Q: A tryptophan sits in a loop of the target, the beta subunit of a C-deglycosylation enzyme from Micrococcales, facing a 91-residue minibinder.

The target sequence is: MTLAALRDDALSSTADGFALRLSLPWIRSLPLASLEAVEVVVDGERVDRLRIALGDRLLDPAALRQEPTWWFLQDRVVLRGARMLSPGVHDVAVSFRLAIPYLQAGPDGPLTLPFRIERSLGLDAAATHPSVSRDVA

The starting binder is: HHLSAEELMRLMLRFARKVSRFLRENPGGEPSDEELEEFRRGFELLQEQDPEGEEVVSWEEFRAALRNPRRMKKVLARMATHMFDYVQRRQ

Predicted starting complex, target first:
């Protein structure tokens, strides 16, 4: 399942909302700037003002285009929302595009692939196995 | 032979790279007969691994898009998205 975008432990609580850890559903590492148009829906309700956490920084998703770092295959991008979630299971959908910089087909920029992943996730569920995954920073 | 999910996605990527390279090097041009045959063989190899693929993009649709980078960009996106979904279901 190396192509799974949302692992069992992807959804966690924070002091002022939640974090959703997005794994790279691709077979090669990509620039972090390749992540475009991210949207999250929790329990049928779109999350407003979604942010990206890079270490101690909290960015608007559009700011990722200027980030020079890479999204490595094992690592997860941390999405933050200001909605407090009750304990238990939530229906989560994440939508985004991946720009594939090495697939350039003319002057309109790289090939861009749309993704939508839907899962039921337990808030603060334990990881099923120890992982070498890190949060993209 | 039966390729793993990772091998099949690598095959899809290799095919997409060849197409992308052709479009970059031949703006507005037509493929030679040799180039067209190479694309046909690559397309058939993908379809041998994924019998649902022709319902998503036919050879004739793919061939027609070779003359139009904007159209080919959409065709490749459909092929890659389908292949990703297919390998997820097959595992």
């Amino acid at each position: 399942m190396t192509l799974a975008a949302l692992r069992d432990d992807a959804l966690s609580s924070t002091a002022d909302g939640f974090a959703l850890r997005l794994s790279l559903p691709w077979i090669r590492s990509l620039p972090l700037a390749s992540l475009e148009a991210v949207e999250v829906v929790v329990d049928g309700e779109r999350v407003d003002r979604l942010r990206i956490a890079l270490g101690d920084r909290l960015l608007d998703p559009a700011a990722l285009r200027q980030e020079p770092t890479w999204w490595f295959l094992q690592d997860r991008v941390v999405l933050r929302g200001a909605r407090m979630l009750s304990p238990g299971v939530h229906d989560v959908a994440v939508s985004f595009r991946l720009a594939i910089p090495y697939l350039q087909a003319g002057p309109d920029g790289p090939l861009t692939l749309p993704f939508r992943i839907e899962r039921s996730l337990g808030l603060d569920a334990a990881a099923t196995h120890p992982s070498v995954s890190r949060d993209v920073a | 032979h039966h390729l793993s999910a990772e091998e099949l996605m690598r095959l899809m990527l290799r095919f997409a790279r060849k197409v992308s390279r052709f479009l970059r090097e031949n703006p507005g041009g037509e493929p030679s007969d040799e180039e067209l045959e190479e694309f046909r063989r690559g397309f058939e190899l993908l379809q041998e691994q994924d019998p649902e693929g022709e319902e998503v993009v036919s050879w004739e649709e793919f061939r027609a898009a070779l003359r139009n980078p904007r159209r080919m960009k959409k065709v490749l996106a459909r092929m890659a998205t389908h292949m990703f979904d297919y390998v997820q279901r097959r595992q």

How do they meet?

A: The binder's first helix lies against the target's Trp26, Ile27, Tyr102 and Leu103, while its fourth helix runs along target residues 108 to 115 and reaches the N-terminus. All structures and outcomes here are computed, not measured.

Q: The binder's Gln88, in helix 4, rests against the target's Leu3. Where does Gln88→Arg rank in predicted binding?

A: About level with the starting design, which remains the running best. The arginine only grazes the target's Arg116 and Ile117, apparently exchanging one marginal contact for another.

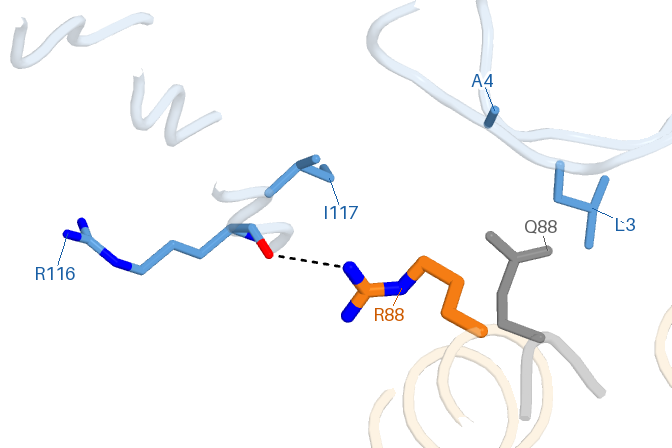
Gln88→Arg near the target's Leu3, Ala4, Arg116 and Ile117, with the old side chain gray, the new one orange and target residues blue. In every panel, a dashed line is a polar contact in that particular model; the text follows the consensus of the predictions, so the two can differ.

Q: The binder's Arg70, also in helix 4, forms a salt bridge with the target's Asp108. Is Arg70→His predicted to be better, worse or equivalent?

A: Equivalent, so it is not kept. Histidine hydrogen-bonds to Asp108 and touches the target's Pro107, while the binder's Ser20 picks up the target's Leu103. These contacts may compensate for the salt bridge.

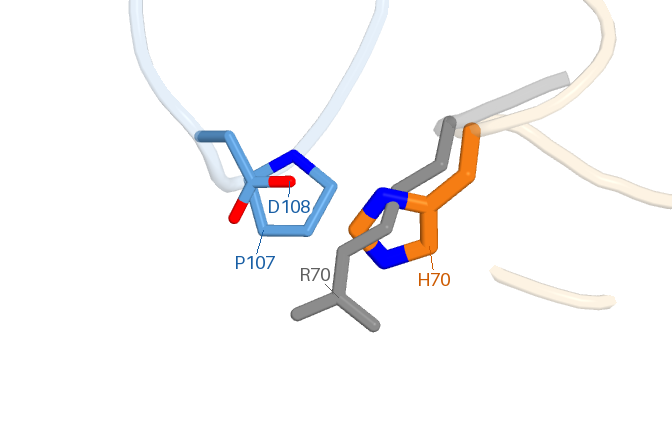
Arg70→His with the target's Pro107 and Asp108.

Q: In helix 1, the binder's Leu13 leans on the target's Trp26 and Ile27. Should I expect Leu13→Lys to boost binding?

A: No, expect a decline, and leucine stays. The variant cannot be placed reliably, so its contacts are unknown. Plausibly, a positive charge is unwelcome so near the target's Arg28.

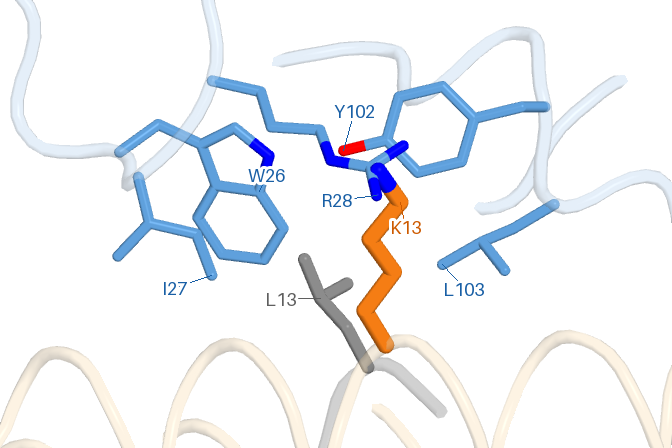
Leu13→Lys, overlaid on the earlier design's pose, with the target's Trp26, Ile27, Arg28, Tyr102 and Leu103.

Q: The binder's Leu76, in helix 4, meets the target's Leu111. Does Leu76→Met cost affinity?

A: No, predicted affinity holds, and the running best is unchanged. Methionine meets Leu111 too, suggesting either hydrophobic side chain serves. Meanwhile, the binder's Leu13 trades the target's Trp26 for Tyr102 and Leu103.

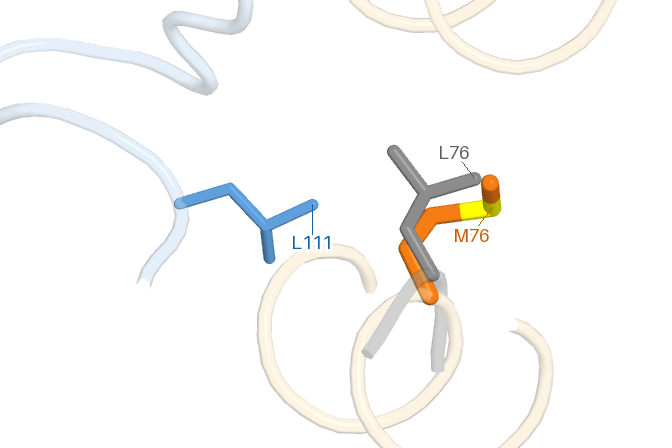
Leu76→Met beside the target's Leu111.

Q: The binder's Ala16, in helix 1, touches the target's Leu103. How does Ala16→His rank against the running best?

A: Below it in predicted binding, so it is dropped. No dependable arrangement emerges, but a rigid, polar ring may fit poorly against that leucine.

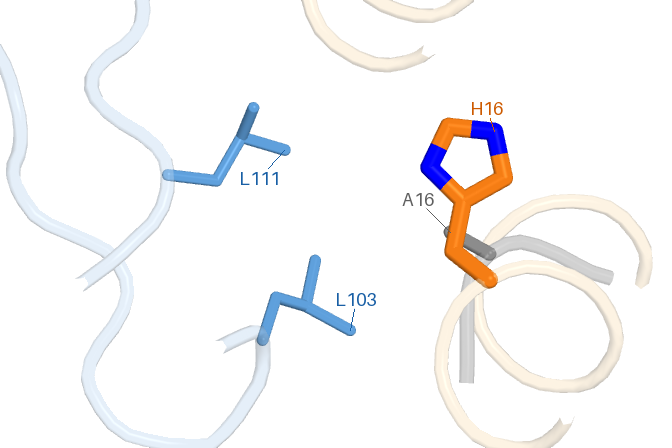
Ala16→His with the target's Leu103 and Leu111.

Q: Take the same alanine against Leu103. Is Ala16→Met better, worse or equivalent?

A: Better by prediction, and it becomes the running best. Methionine keeps the Leu103 contact, probably filling space that alanine leaves empty. The binder's Leu13 shifts from the target's Trp26 to Tyr102 and Leu103, and the binder's Leu23 reaches the target's Ala105.

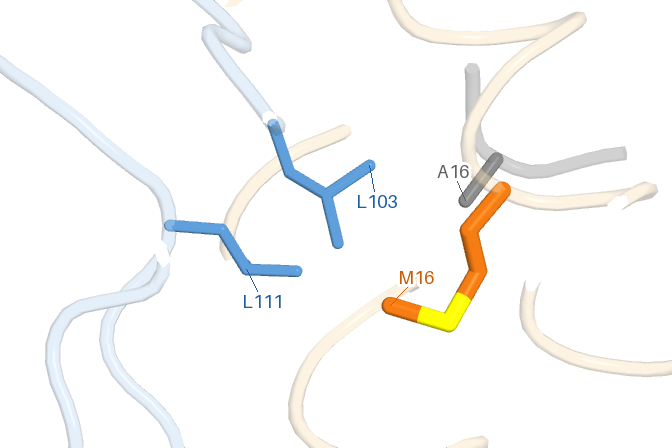
Ala16→Met with the target's Leu103 and Leu111.

Q: The binder's Glu30 lies in a loop, with no consistent target contact. Should Glu30→Arg strengthen binding?

A: No, expect no real change, so glutamate stays. Arginine finds no steady partner either, which probably explains why reversing the charge matters so little. A contact between the binder's Glu6 and the target's Met1 disappears.

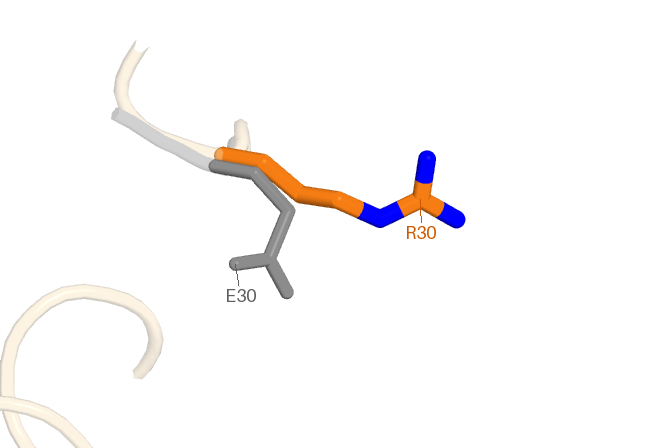
Glu30→Arg, with no target residue close enough to draw.

Q: In the running best, that Glu6, early in helix 1, touches the target's Met1. Do we lose affinity with Glu6→Leu?

A: No, computed affinity is about the same, and the edit is left out. Leucine also touches Met1, but a likely mobile chain end may offer little to a greasier partner.

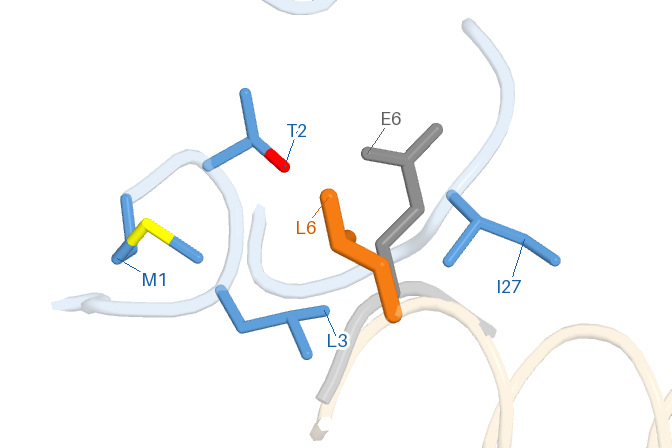
Glu6→Leu near the target's Met1, Thr2, Leu3 and Ile27.

Q: The binder's Ala80, in helix 4, sits against the target's Leu113. Where does Ala80→Glu rank?

A: Far below the running best in predicted binding, so alanine stays. The complex has no trustworthy pose. Glutamate probably forces both bulk and charge into a close, nonpolar contact.

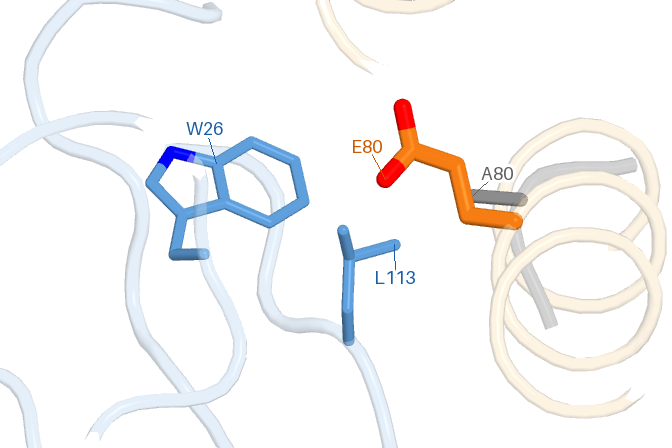
Ala80→Glu with the target's Trp26 and Leu113.

Q: The binder's Arg17, in helix 1, lies on the target's Tyr102 and Leu103, close to the target's equally positive Arg28. How would you judge Arg17→Met?

A: It is a better predicted binder, and is carried forward alongside Met16. Methionine preserves the Tyr102 and Leu103 contacts, so the gain likely comes from removing repulsion with Arg28 while keeping a long side chain for packing.

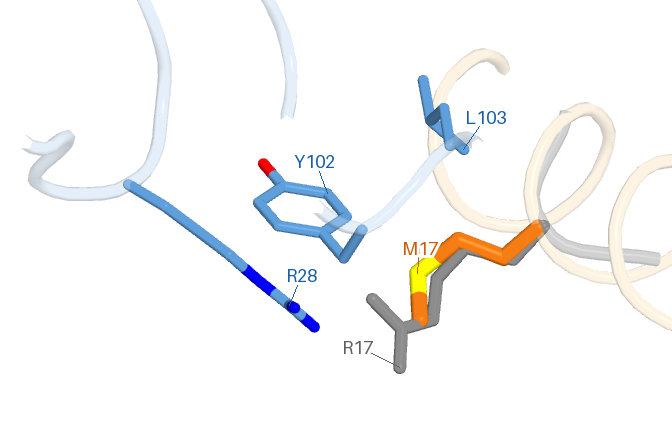
Arg17→Met with the target's Arg28, Tyr102 and Leu103.

Q: The binder's Pro69, in helix 4, just brushes the target's Ala105 and Gly106. Is a boost likely from Pro69→Asp?

A: No, a decline is predicted, and proline is retained. Aspartate sits more firmly against both residues, but the binder's Lys73 loses its hydrogen bond to the backbone of the target's Asp108. Added negative charge near Asp108, or the loss of proline's rigidity, may be responsible.

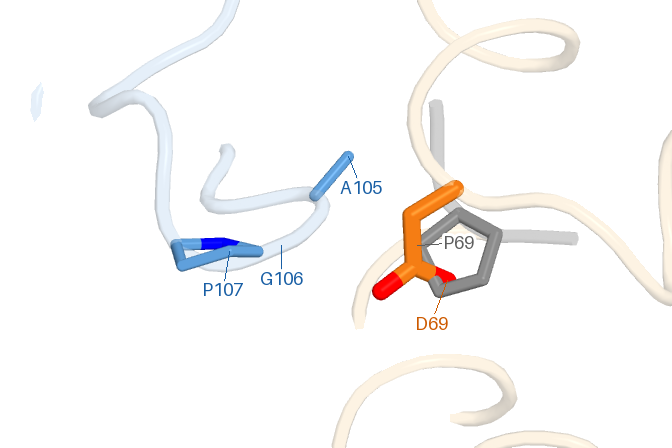
Pro69→Asp with the target's Ala105, Gly106 and Pro107.

Q: The binder's Met9, in helix 1, nestles among the target's Leu3, Trp26 and Ile27. Does Met9→Trp sacrifice affinity?

A: Yes, predicted affinity falls sharply, so methionine stays. Tryptophan touches the same residues, but the binder's Met17 loses the target's Tyr102. The bulky ring may nudge the helix out of place, though the contacts hardly explain so large a drop.

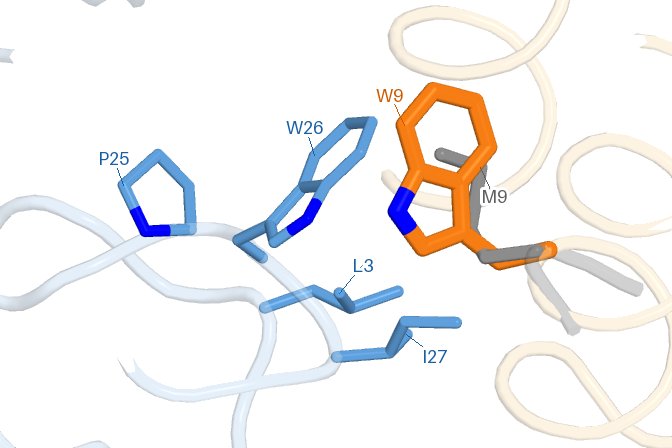
Met9→Trp with the target's Leu3, Pro25, Trp26 and Ile27.

Q: The binder's Met16 rests on the target's Leu103. How does Met16→Leu compare with the running best?

A: It ranks lower in predicted binding and is discarded. Leucine still touches Leu103, so the contacts give no explanation. Taken with alanine and histidine, it suggests this spot prefers a long, flexible, unbranched side chain.

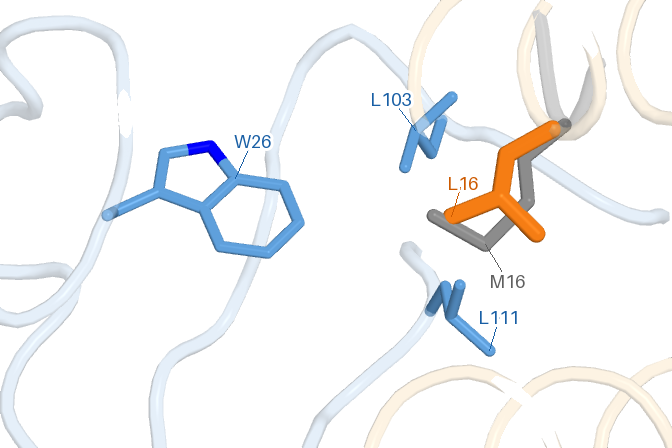
Met16→Leu with the target's Trp26, Leu103 and Leu111.

Q: The binder's Ser20, in helix 1, touches the target's Leu103 and hydrogen-bonds to the backbone of its Gln104. Is Ser20→Ala better, worse or equivalent?

A: Worse, by prediction, so serine stays. Alanine touches the target's Leu103 and Ala105, and the binder's Arg24 now contacts Gln104 and bonds to its backbone. Perhaps a methyl group adds too little packing to repay the lost hydroxyl.

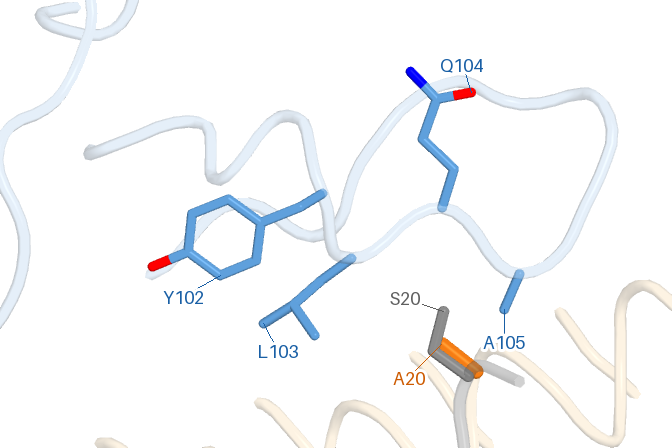
Ser20→Ala with the target's Tyr102, Leu103, Gln104 and Ala105.

Q: The binder's Leu13 now contacts the target's Ile27, Arg28, Tyr102 and Leu103. Should I expect Leu13→Asp to improve binding?

A: Yes, a large boost is predicted, making this the running best. Aspartate forms a salt bridge with Arg28 and a hydrogen bond with Tyr102, while still touching Ile27 and Tyr102. Charge complementarity is the likely reason, which also fits lysine's decline here. A position occupied by leucine can have polar partners within reach.

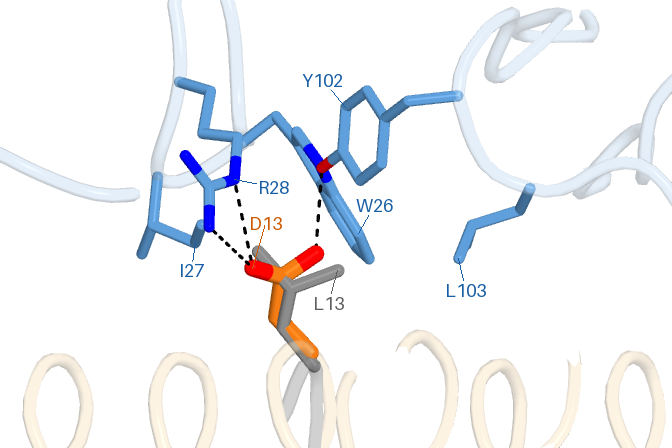
Leu13→Asp with the target's Trp26, Ile27, Arg28, Tyr102 and Leu103.

Q: The binder's Ser20 still touches the target's Leu103 and bonds to the Gln104 backbone. Do we lose affinity with Ser20→Met?

A: No, predicted affinity rises, and the edit is kept. Methionine lies against Leu103, the binder's Met16 reaches the target's Leu111, and its Arg24 contacts Gln104 and takes over the backbone bond. In exchange, the binder's Arg70 stops packing against the target's Asp108, and its Lys73 loses backbone bonds to Asp108 and Pro110. Since Arg24 also steps in with alanine, methionine's larger nonpolar surface is the likelier source of the gain.

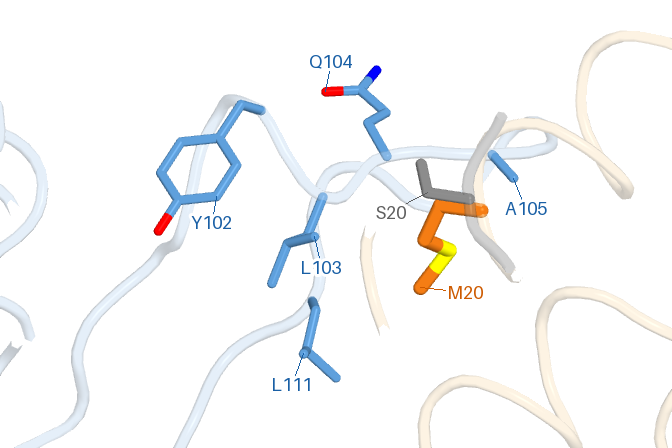
Ser20→Met with the target's Tyr102, Leu103, Gln104, Ala105 and Leu111.

Q: Which design comes out best overall?

A: The one combining Leu13→Asp, Ala16→Met, Arg17→Met and Ser20→Met, all in helix 1. It is predicted to bind far better than the start, with a confidently modelled interface.

Its sequence is: HHLSAEELMRLMDRFMMKVMRFLRENPGGEPSDEELEEFRRGFELLQEQDPEGEEVVSWEEFRAALRNPRRMKKVLARMATHMFDYVQRRQ

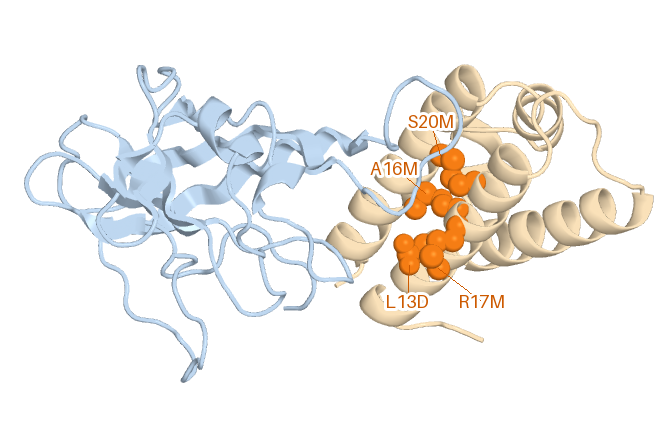
The final complex, with the target pale blue, the binder pale orange and side chains that differ from the start as orange spheres.

Q: What does this target want from a binder?

A: The predictions favor an acidic residue at binder position 13, pairing with the target's Arg28 and Tyr102, and flexible methionines at 16, 17 and 20 around its Leu103. They also favor keeping the binder's Met9 by the target's Trp26, Ala80 against Leu113, and Pro69 beside Ala105 and Gly106. Leucine or methionine at binder position 76 suits the target's Leu111. The binder's Arg24 and Lys73 bond to the target's backbone, and its Phe84 covers Pro25 and Phe115, though no edit probes these.

The predictions disfavor positive charge near the target's Arg28 and, in the binder, tryptophan at 9, histidine or leucine at 16, alanine at 20, aspartate at 69 and glutamate at 80. The edits at binder positions 6, 30, 70 and 88 make little computed difference.